The surface covered by the binder in this study spanned two helical stretches of the target and some adjoining loop, with aromatic, aliphatic and charged side chains lying close together. The target was a two-component system response regulator from Chloroflexota, possibly a single domain of the full protein.

Target sequence: MAERLKTILCIDDEPGILDLIELILKREGFNFVGVQGGRGGIAAVREVRPDLVLLDLMMPDVNGWEIYWQMKADVATENIPVIIVTVRAGSMDRVMAQQIAKVDDYVIKPFIPGELVRCIHEVLEQGRTQ

The starting design was a 63-residue helical minibinder: SVRERRLRLTRLKRDFHRAIEDLYKRASDEDRELLEDVARLGGEFFRRQEAEIDEAERREAAQ

The predicted pose of the binder on its target:
Amino acid sequence: MAERLKTILCIDDEPGILDLIELILKREGFNFVGVQGGRGGIAAVREVRPDLVLLDLMMPDVNGWEIYWQMKADVATENIPVIIVTVRAGSMDRVMAQQIAKVDDYVIKPFIPGELVRCIHEVLEQGRTQ
Amino acid sequence: SVRERRLRLTRLKRDFHRAIEDLYKRASDEDRELLEDVARLGGEFFRRQEAEIDEAERREAAQ
């Protein structure tokens, strides 16, 4: 009774962040898909149909809010949980993410690897009830 | 279906505007500028989606 590996897709414009997250998540038994920058983000989400999306809001090419809204407006992606990963803590950005987007969790860069992994597990467990 | 798309978009748009209004009432002047930018981005997104839905409805009506 083996569970299929969960796929985590991360949209972030910093290739070093994508490399780091890939290393962390593959060691934890996740499949990982990295998307550098926002322009291809929604297309990648639709193609990959990941179990969870890590989304950077602060990308220069495409606003992360637009990717979030595109996901929630499409029946194929609306139920995929989203974790916001950002450099700001306790800012209006966090309040806005929680109030406007109703995102599933919020992680501050630079992050502790264990914290990221814990948040992903918690969100994946909660997604079964929503 | 096109009808289901419109219903989802309507709910998402309503929730967005409600959240913006609530945050705006509590925001500092600096935070209000940020909220206005996000409101503009959201408005543009919803207008584009509504236009796509309107076009899809026209195509169905023409069949």

All structures and outcomes described here were computational predictions, and none was measured by experiment. Each variant was built on the running best and compared with it. At the outset that was the starting design, which could not be placed on the target with confidence.

## Variant 1: I20V+V38F+G42S

The calculation strongly favored I20V+V38F+G42S, which became the running best. The binder now had a defined pose. V20, on its first helix, rested against target I100. On its second helix, F38 lay against target W65, M96 and I100, while S42 touched target W69 and formed a hydrogen bond with it.

An aromatic ring can cover a hydrophobic patch that valine is too short to span, and serine offers a hydroxyl that glycine lacks. Both may have helped, but the replacements arrived together, so none could be credited individually.

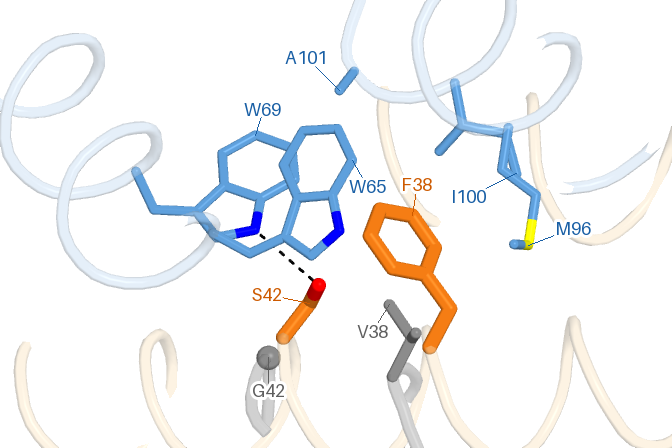
V38F and G42S near target W65, W69, M96 and I100, with old side chains in gray, new ones in orange and target residues in blue. Here and below, any dashes link polar atoms that lie close in one sampled model; the description keeps to bonds found in a majority of the models.

## Variant 2: D31E+F38I+S42I

D31E+F38I+S42I ranked far worse and yielded no reliable pose. These second-helix replacements lengthened D31, which had touched target M92, removed the ring at 38, and exchanged the serine beside target W69 for a bulkier group unable to make its hydrogen bond. Any of these changes could have been responsible.

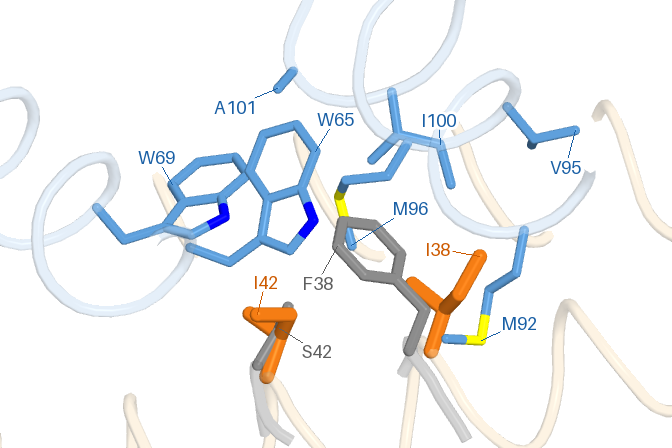
F38I and S42I with target W65, W69, M96 and I100.

## Variant 3: L34R

L34R was predicted to be neutral and was not carried forward. On the second helix, leucine had packed against target M92. Arginine instead formed a salt bridge with target D93, but also came close to the positive charge of target R88. The new attraction may have been offset by that repulsion and the lost packing.

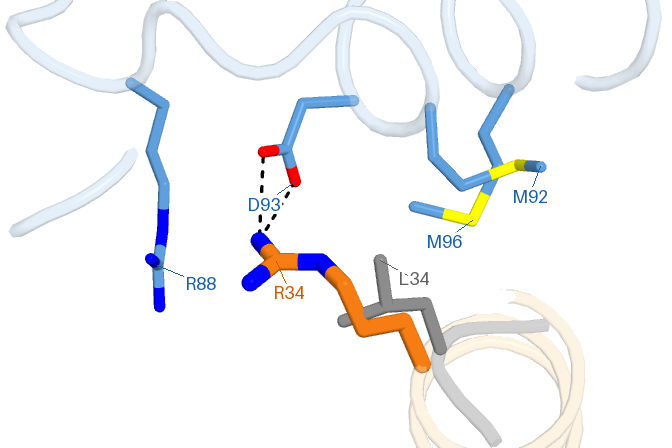
L34R with target R88, M92, D93 and M96.

## Variant 4: L35F

One position along, L35F was strongly disfavored by the calculation. Leucine had sat against target M96, and with phenylalanine the binder could no longer be positioned confidently. Both residues are hydrophobic, so shape was the likelier problem: a broad, rigid ring may not have fitted the space that leucine occupied.

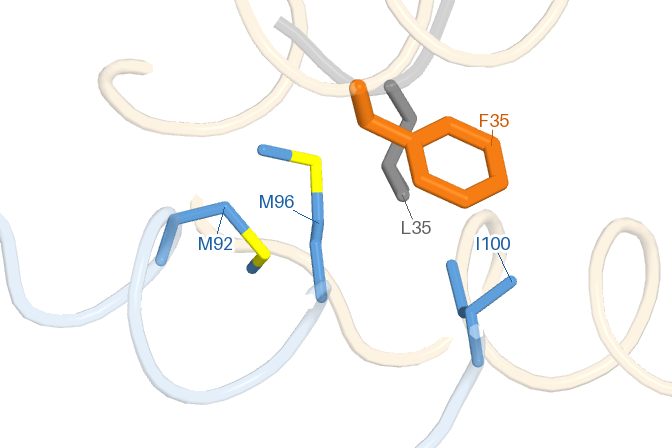
L35F laid onto the earlier design's pose, with target M92, M96 and I100.

## Variant 5: L12E

The prediction for L12E was severely deleterious. This first-helix leucine had contacted target W69, K72 and A73, and its replacement left the pose uncertain. Although a nearby lysine might seem a good partner for glutamate, the site apparently needed nonpolar contact. Burying a carboxylate against tryptophan and alanine would strip away its water with little in return.

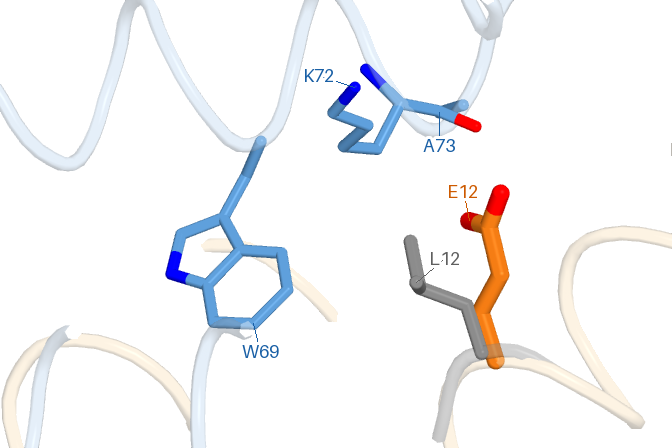
L12E laid onto the earlier design's pose, with target W69, K72 and A73.

## Variant 6: L35K+F38M+F46V

With L35K+F38M+F46V, the design ranked far worse and had no dependable placement. The replacements put a charge where L35 had met target M96, a flexible chain where F38 had covered target W65, M96 and I100, and a short branch where F46 had reached target W69. Together they probably eroded the hydrophobic face of the second helix, though their separate costs were unknown.

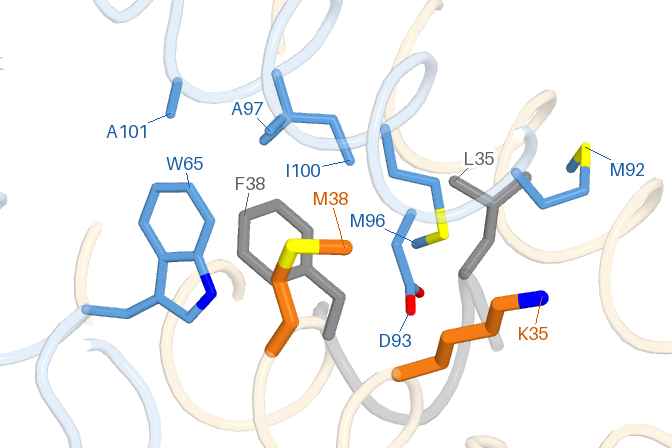
F38M and L35K with target W65, M92, M96 and I100.

## Variant 7: D31E+F38I+S42V

The calculation strongly disfavored D31E+F38I+S42V, again without settling on a pose. It differed from variant 2 only in having valine at 42. Valine is closer to serine in size than isoleucine is, but it still cannot hydrogen-bond to target W69. Trimming that side chain was no rescue, and the shared D31E and F38I remained possible causes.

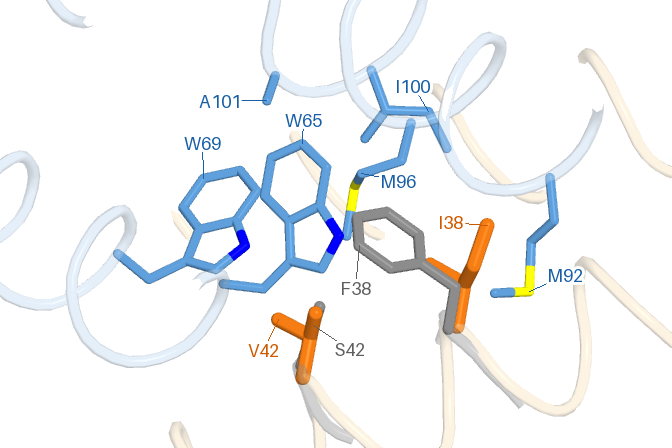
F38I and S42V with target W65, W69, M96 and I100.

## Variant 8: R8M

R8M made no appreciable difference to the ranking and was set aside. Early in the first helix, arginine had lain along target A73 and V75 and formed a salt bridge with target E78. Methionine gave up the charge pair but packed against A73, D74, V75 and E78. A long nonpolar chain thus seemed an adequate substitute.

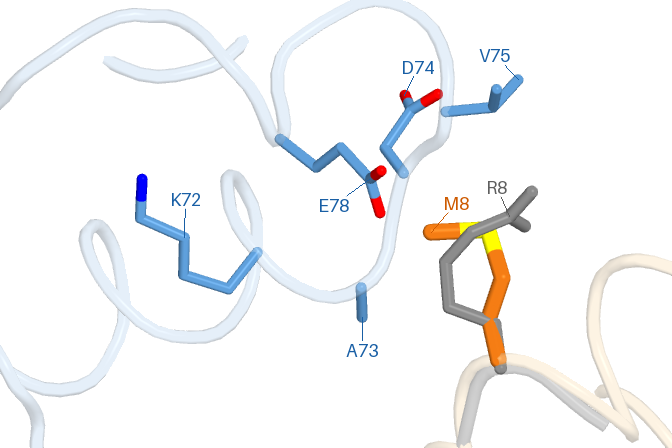
R8M with target A73, D74, V75 and E78.

## Variant 9: R8A

R8A was predicted to be deleterious. Alanine lost the salt bridge and only grazed target A73, V75 and E78. The interface also shifted around target W69: binder L12 and F46 lost contact with it and the S42 hydrogen bond disappeared, while F38 and L41 began to touch it. Taken with the methionine result, this suggested that bulk at position 8 mattered more than charge, perhaps by steadying this end of the binder.

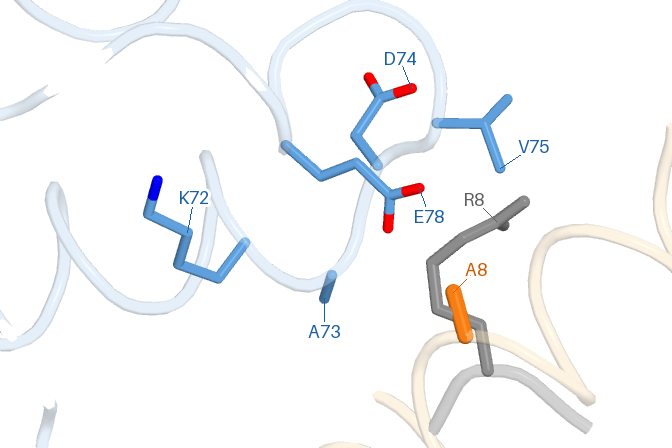
R8A with target A73, V75 and E78.

## Variant 10: L41E

L41E ranked better and took over as the running best. Leucine on the second helix had packed against target N63 and W65, whereas glutamate made a hydrogen bond to N63. The amide of that loop asparagine is a natural donor for a carboxylate, and this polar pairing was apparently worth more than the packing it replaced. Unlike position 12, this site had a suitable partner for glutamate.

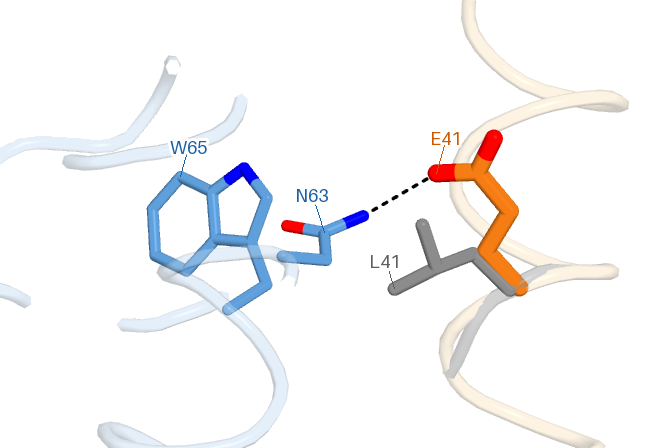
L41E with target N63 and W65.

## Variant 11: F45W

The calculation disfavored F45W. Phenylalanine on the second helix had contacted target E66, W69, Q70 and A73. Tryptophan still met E66, W69 and Q70 but no longer touched A73. The larger ring system may have had to sit differently, so extra size did not bring a closer fit.

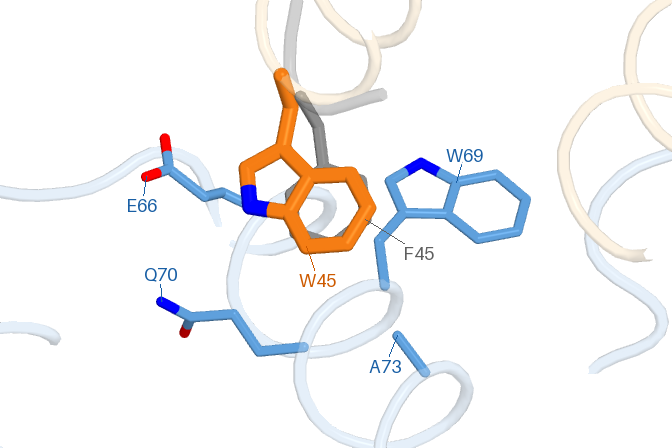
F45W with target E66, W69, Q70 and A73.

## Variant 12: V20R+F38V+F45T

V20R+F38V+F45T was predicted to be highly deleterious, and no credible pose emerged. Arginine brought a charge to the position facing target I100, while two binder rings gave way to short side chains. Less coverage of target W65, M96 and W69 was a plausible cause, but its effect could not be separated from that of the charge.

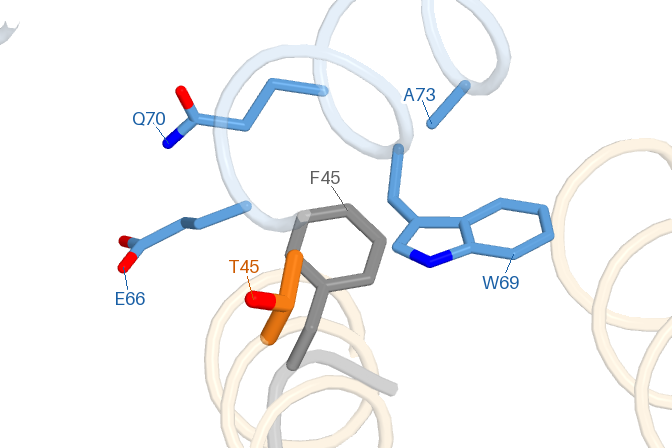
F45T with target E66, W69, Q70 and A73.

## Variant 13: V20L+D31L+L34W

The combination V20L+D31L+L34W ranked far below the running best, with its placement unresolved. V20 had touched target I100, and D31 and L34 had both touched target M92. All the new side chains were hydrophobic, and those at 20 and 34 were clearly larger, so crowding was one possibility. Adding nonpolar surface was evidently not enough in itself.

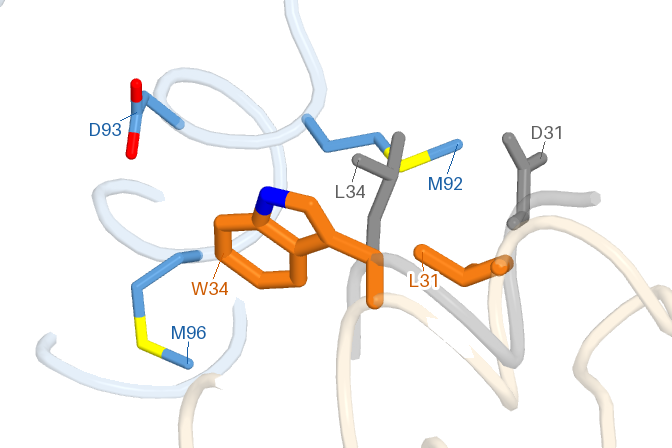
L34W and D31L with target M92, D93 and M96.

## Variant 14: V20K+L34I+R48Y

V20K+L34I+R48Y was heavily disfavored by the calculation. This time the pose survived. K20 still packed against target I100, I34 reached target M96 as well as M92, and binder L35 picked up contact with M92. However, R48 on the second helix had formed a salt bridge with target E66, and tyrosine found no stable partner. Losing that bridge, placing a charge beside I100, or both may have outweighed the added packing.

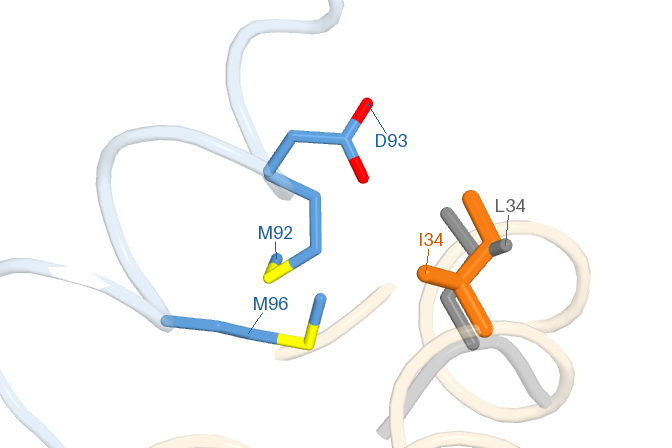
L34I with target M92, D93 and M96.

## Variant 15: F16Y+L23V+R48H

For F16Y+L23V+R48H, the predicted effect was deleterious. On the first helix, Y16 kept phenylalanine's contacts with target W69 and I100, and V23 kept leucine's with target V95 and I100. Binder L35 again gained contact with target M92. The clearest loss was the salt bridge to target E66, which the shorter, mostly uncharged histidine did not replace. A tyrosine hydroxyl in hydrophobic surroundings could also have carried a cost.

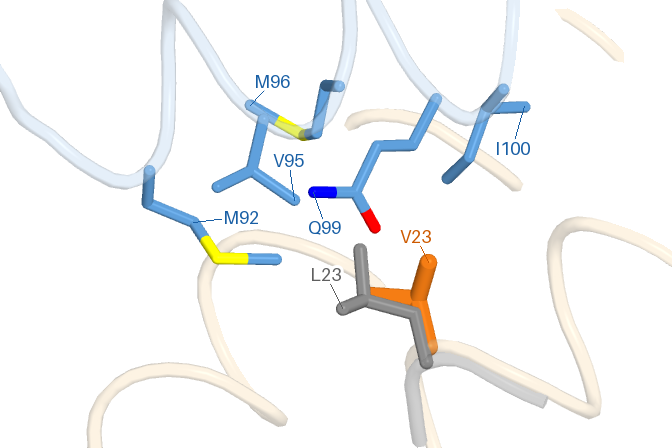
L23V with target M92, V95, M96 and I100.

## Variant 16: L23V

On its own, L23V was predicted to be beneficial, and it became the running best. Valine retained the contacts with target V95 and I100 and added one with M92. A shorter side chain reaching an additional partner suggested that the first helix had settled more snugly. The result also pointed to F16Y, R48H or both as the liability in the previous variant.

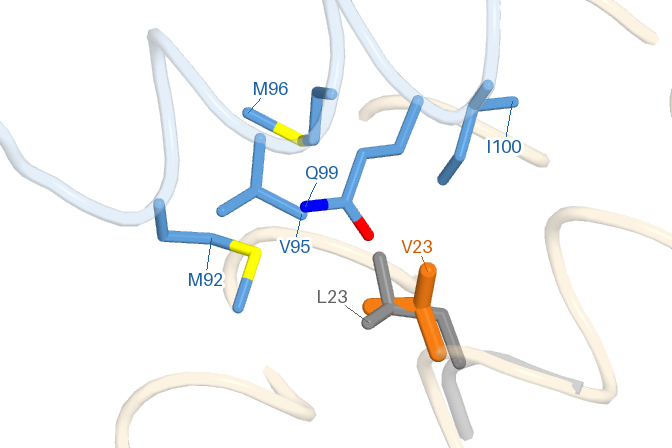
L23V with target M92, V95 and I100.

## Variant 17: D22E

D22E ranked about level with the running best and was not kept. Neither residue at this first-helix position made a lasting contact with the target. The replacement preserved the charge and only lengthened the side chain, leaving little reason for the interface to respond.

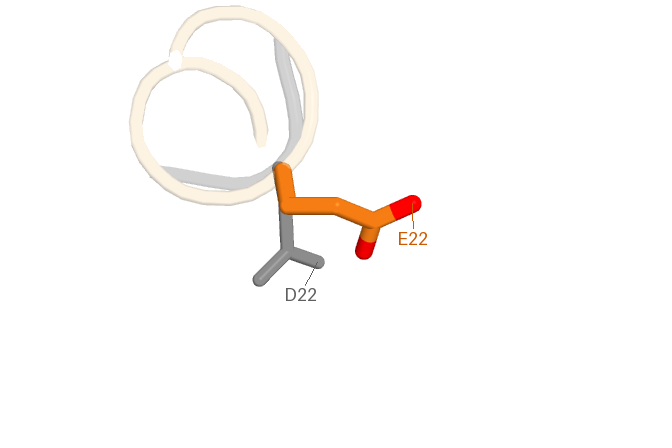
D22E, with no target residue close enough to be drawn.

## Variant 18: R8I

The predicted effect of R8I was neutral, so arginine stayed. Isoleucine kept the packing against target A73 and V75 without the salt bridge to E78, and elsewhere binder R26 gained a hydrogen bond to target Q99. That bond may have compensated in part, but the outcome agreed with the earlier hint that a sizeable uncharged residue could serve here.

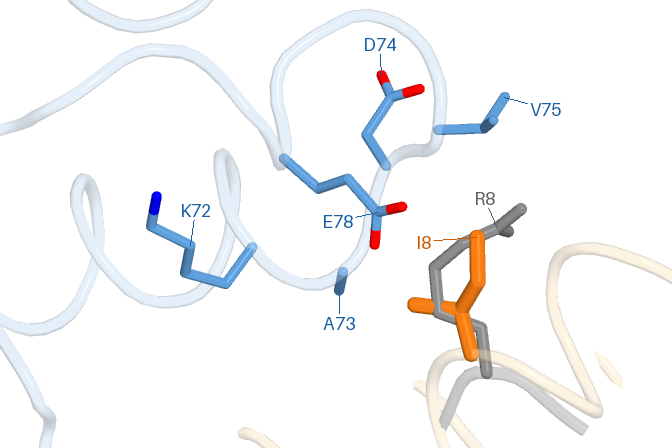
R8I with target A73, V75 and E78.

## The final design

The best design overall was variant 16, carrying I20V+L23V+V38F+L41E+G42S. It ranked far better than the starting design and had a confidently predicted interface.

Final sequence: SVRERRLRLTRLKRDFHRAVEDVYKRASDEDRELLEDFARESGEFFRRQEAEIDEAERREAAQ

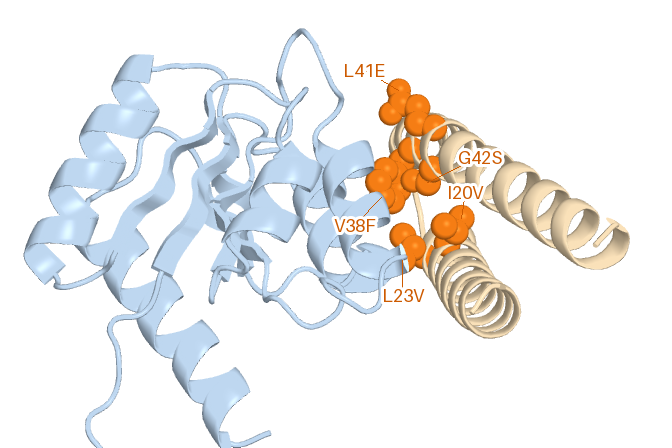
The whole final complex, with the target in pale blue, the binder in pale orange and the side chains that differ from the start as orange spheres.

## What the predictions favored

The predictions favored a closely fitted hydrophobic face built around two target patches. Target W69 was surrounded by binder L12, F16, F45 and F46, along with the small, hydrogen-bonding S42. The patch formed by target M92, V95, M96 and I100 was met by compact A19, V20 and V23, by L34 and L35, and by the rings of F16 and F38, the latter also covering target W65. The evidence was most direct for leucine at 12 and 35, valine at 23 and phenylalanine at 45, since positions 16, 20, 38, 42 and 46 were only changed in combination.

Around that core, the calculation favored glutamate at 41 to pair with target N63 and a substantial side chain at 8, whether arginine, methionine or isoleucine. R48, facing target E66, looked worth keeping, although its contribution was never isolated. Position 34 tolerated arginine, and position 22 accepted either acidic residue.

The replacements to avoid were a negative charge at 12, a larger ring system at 45, phenylalanine at 35 and truncation to alanine at 8. Every combination that removed F38 or replaced V20 was also strongly disfavored. Overall, the predictions rewarded nonpolar side chains sized to their space and polar ones with a suitable partner on the target.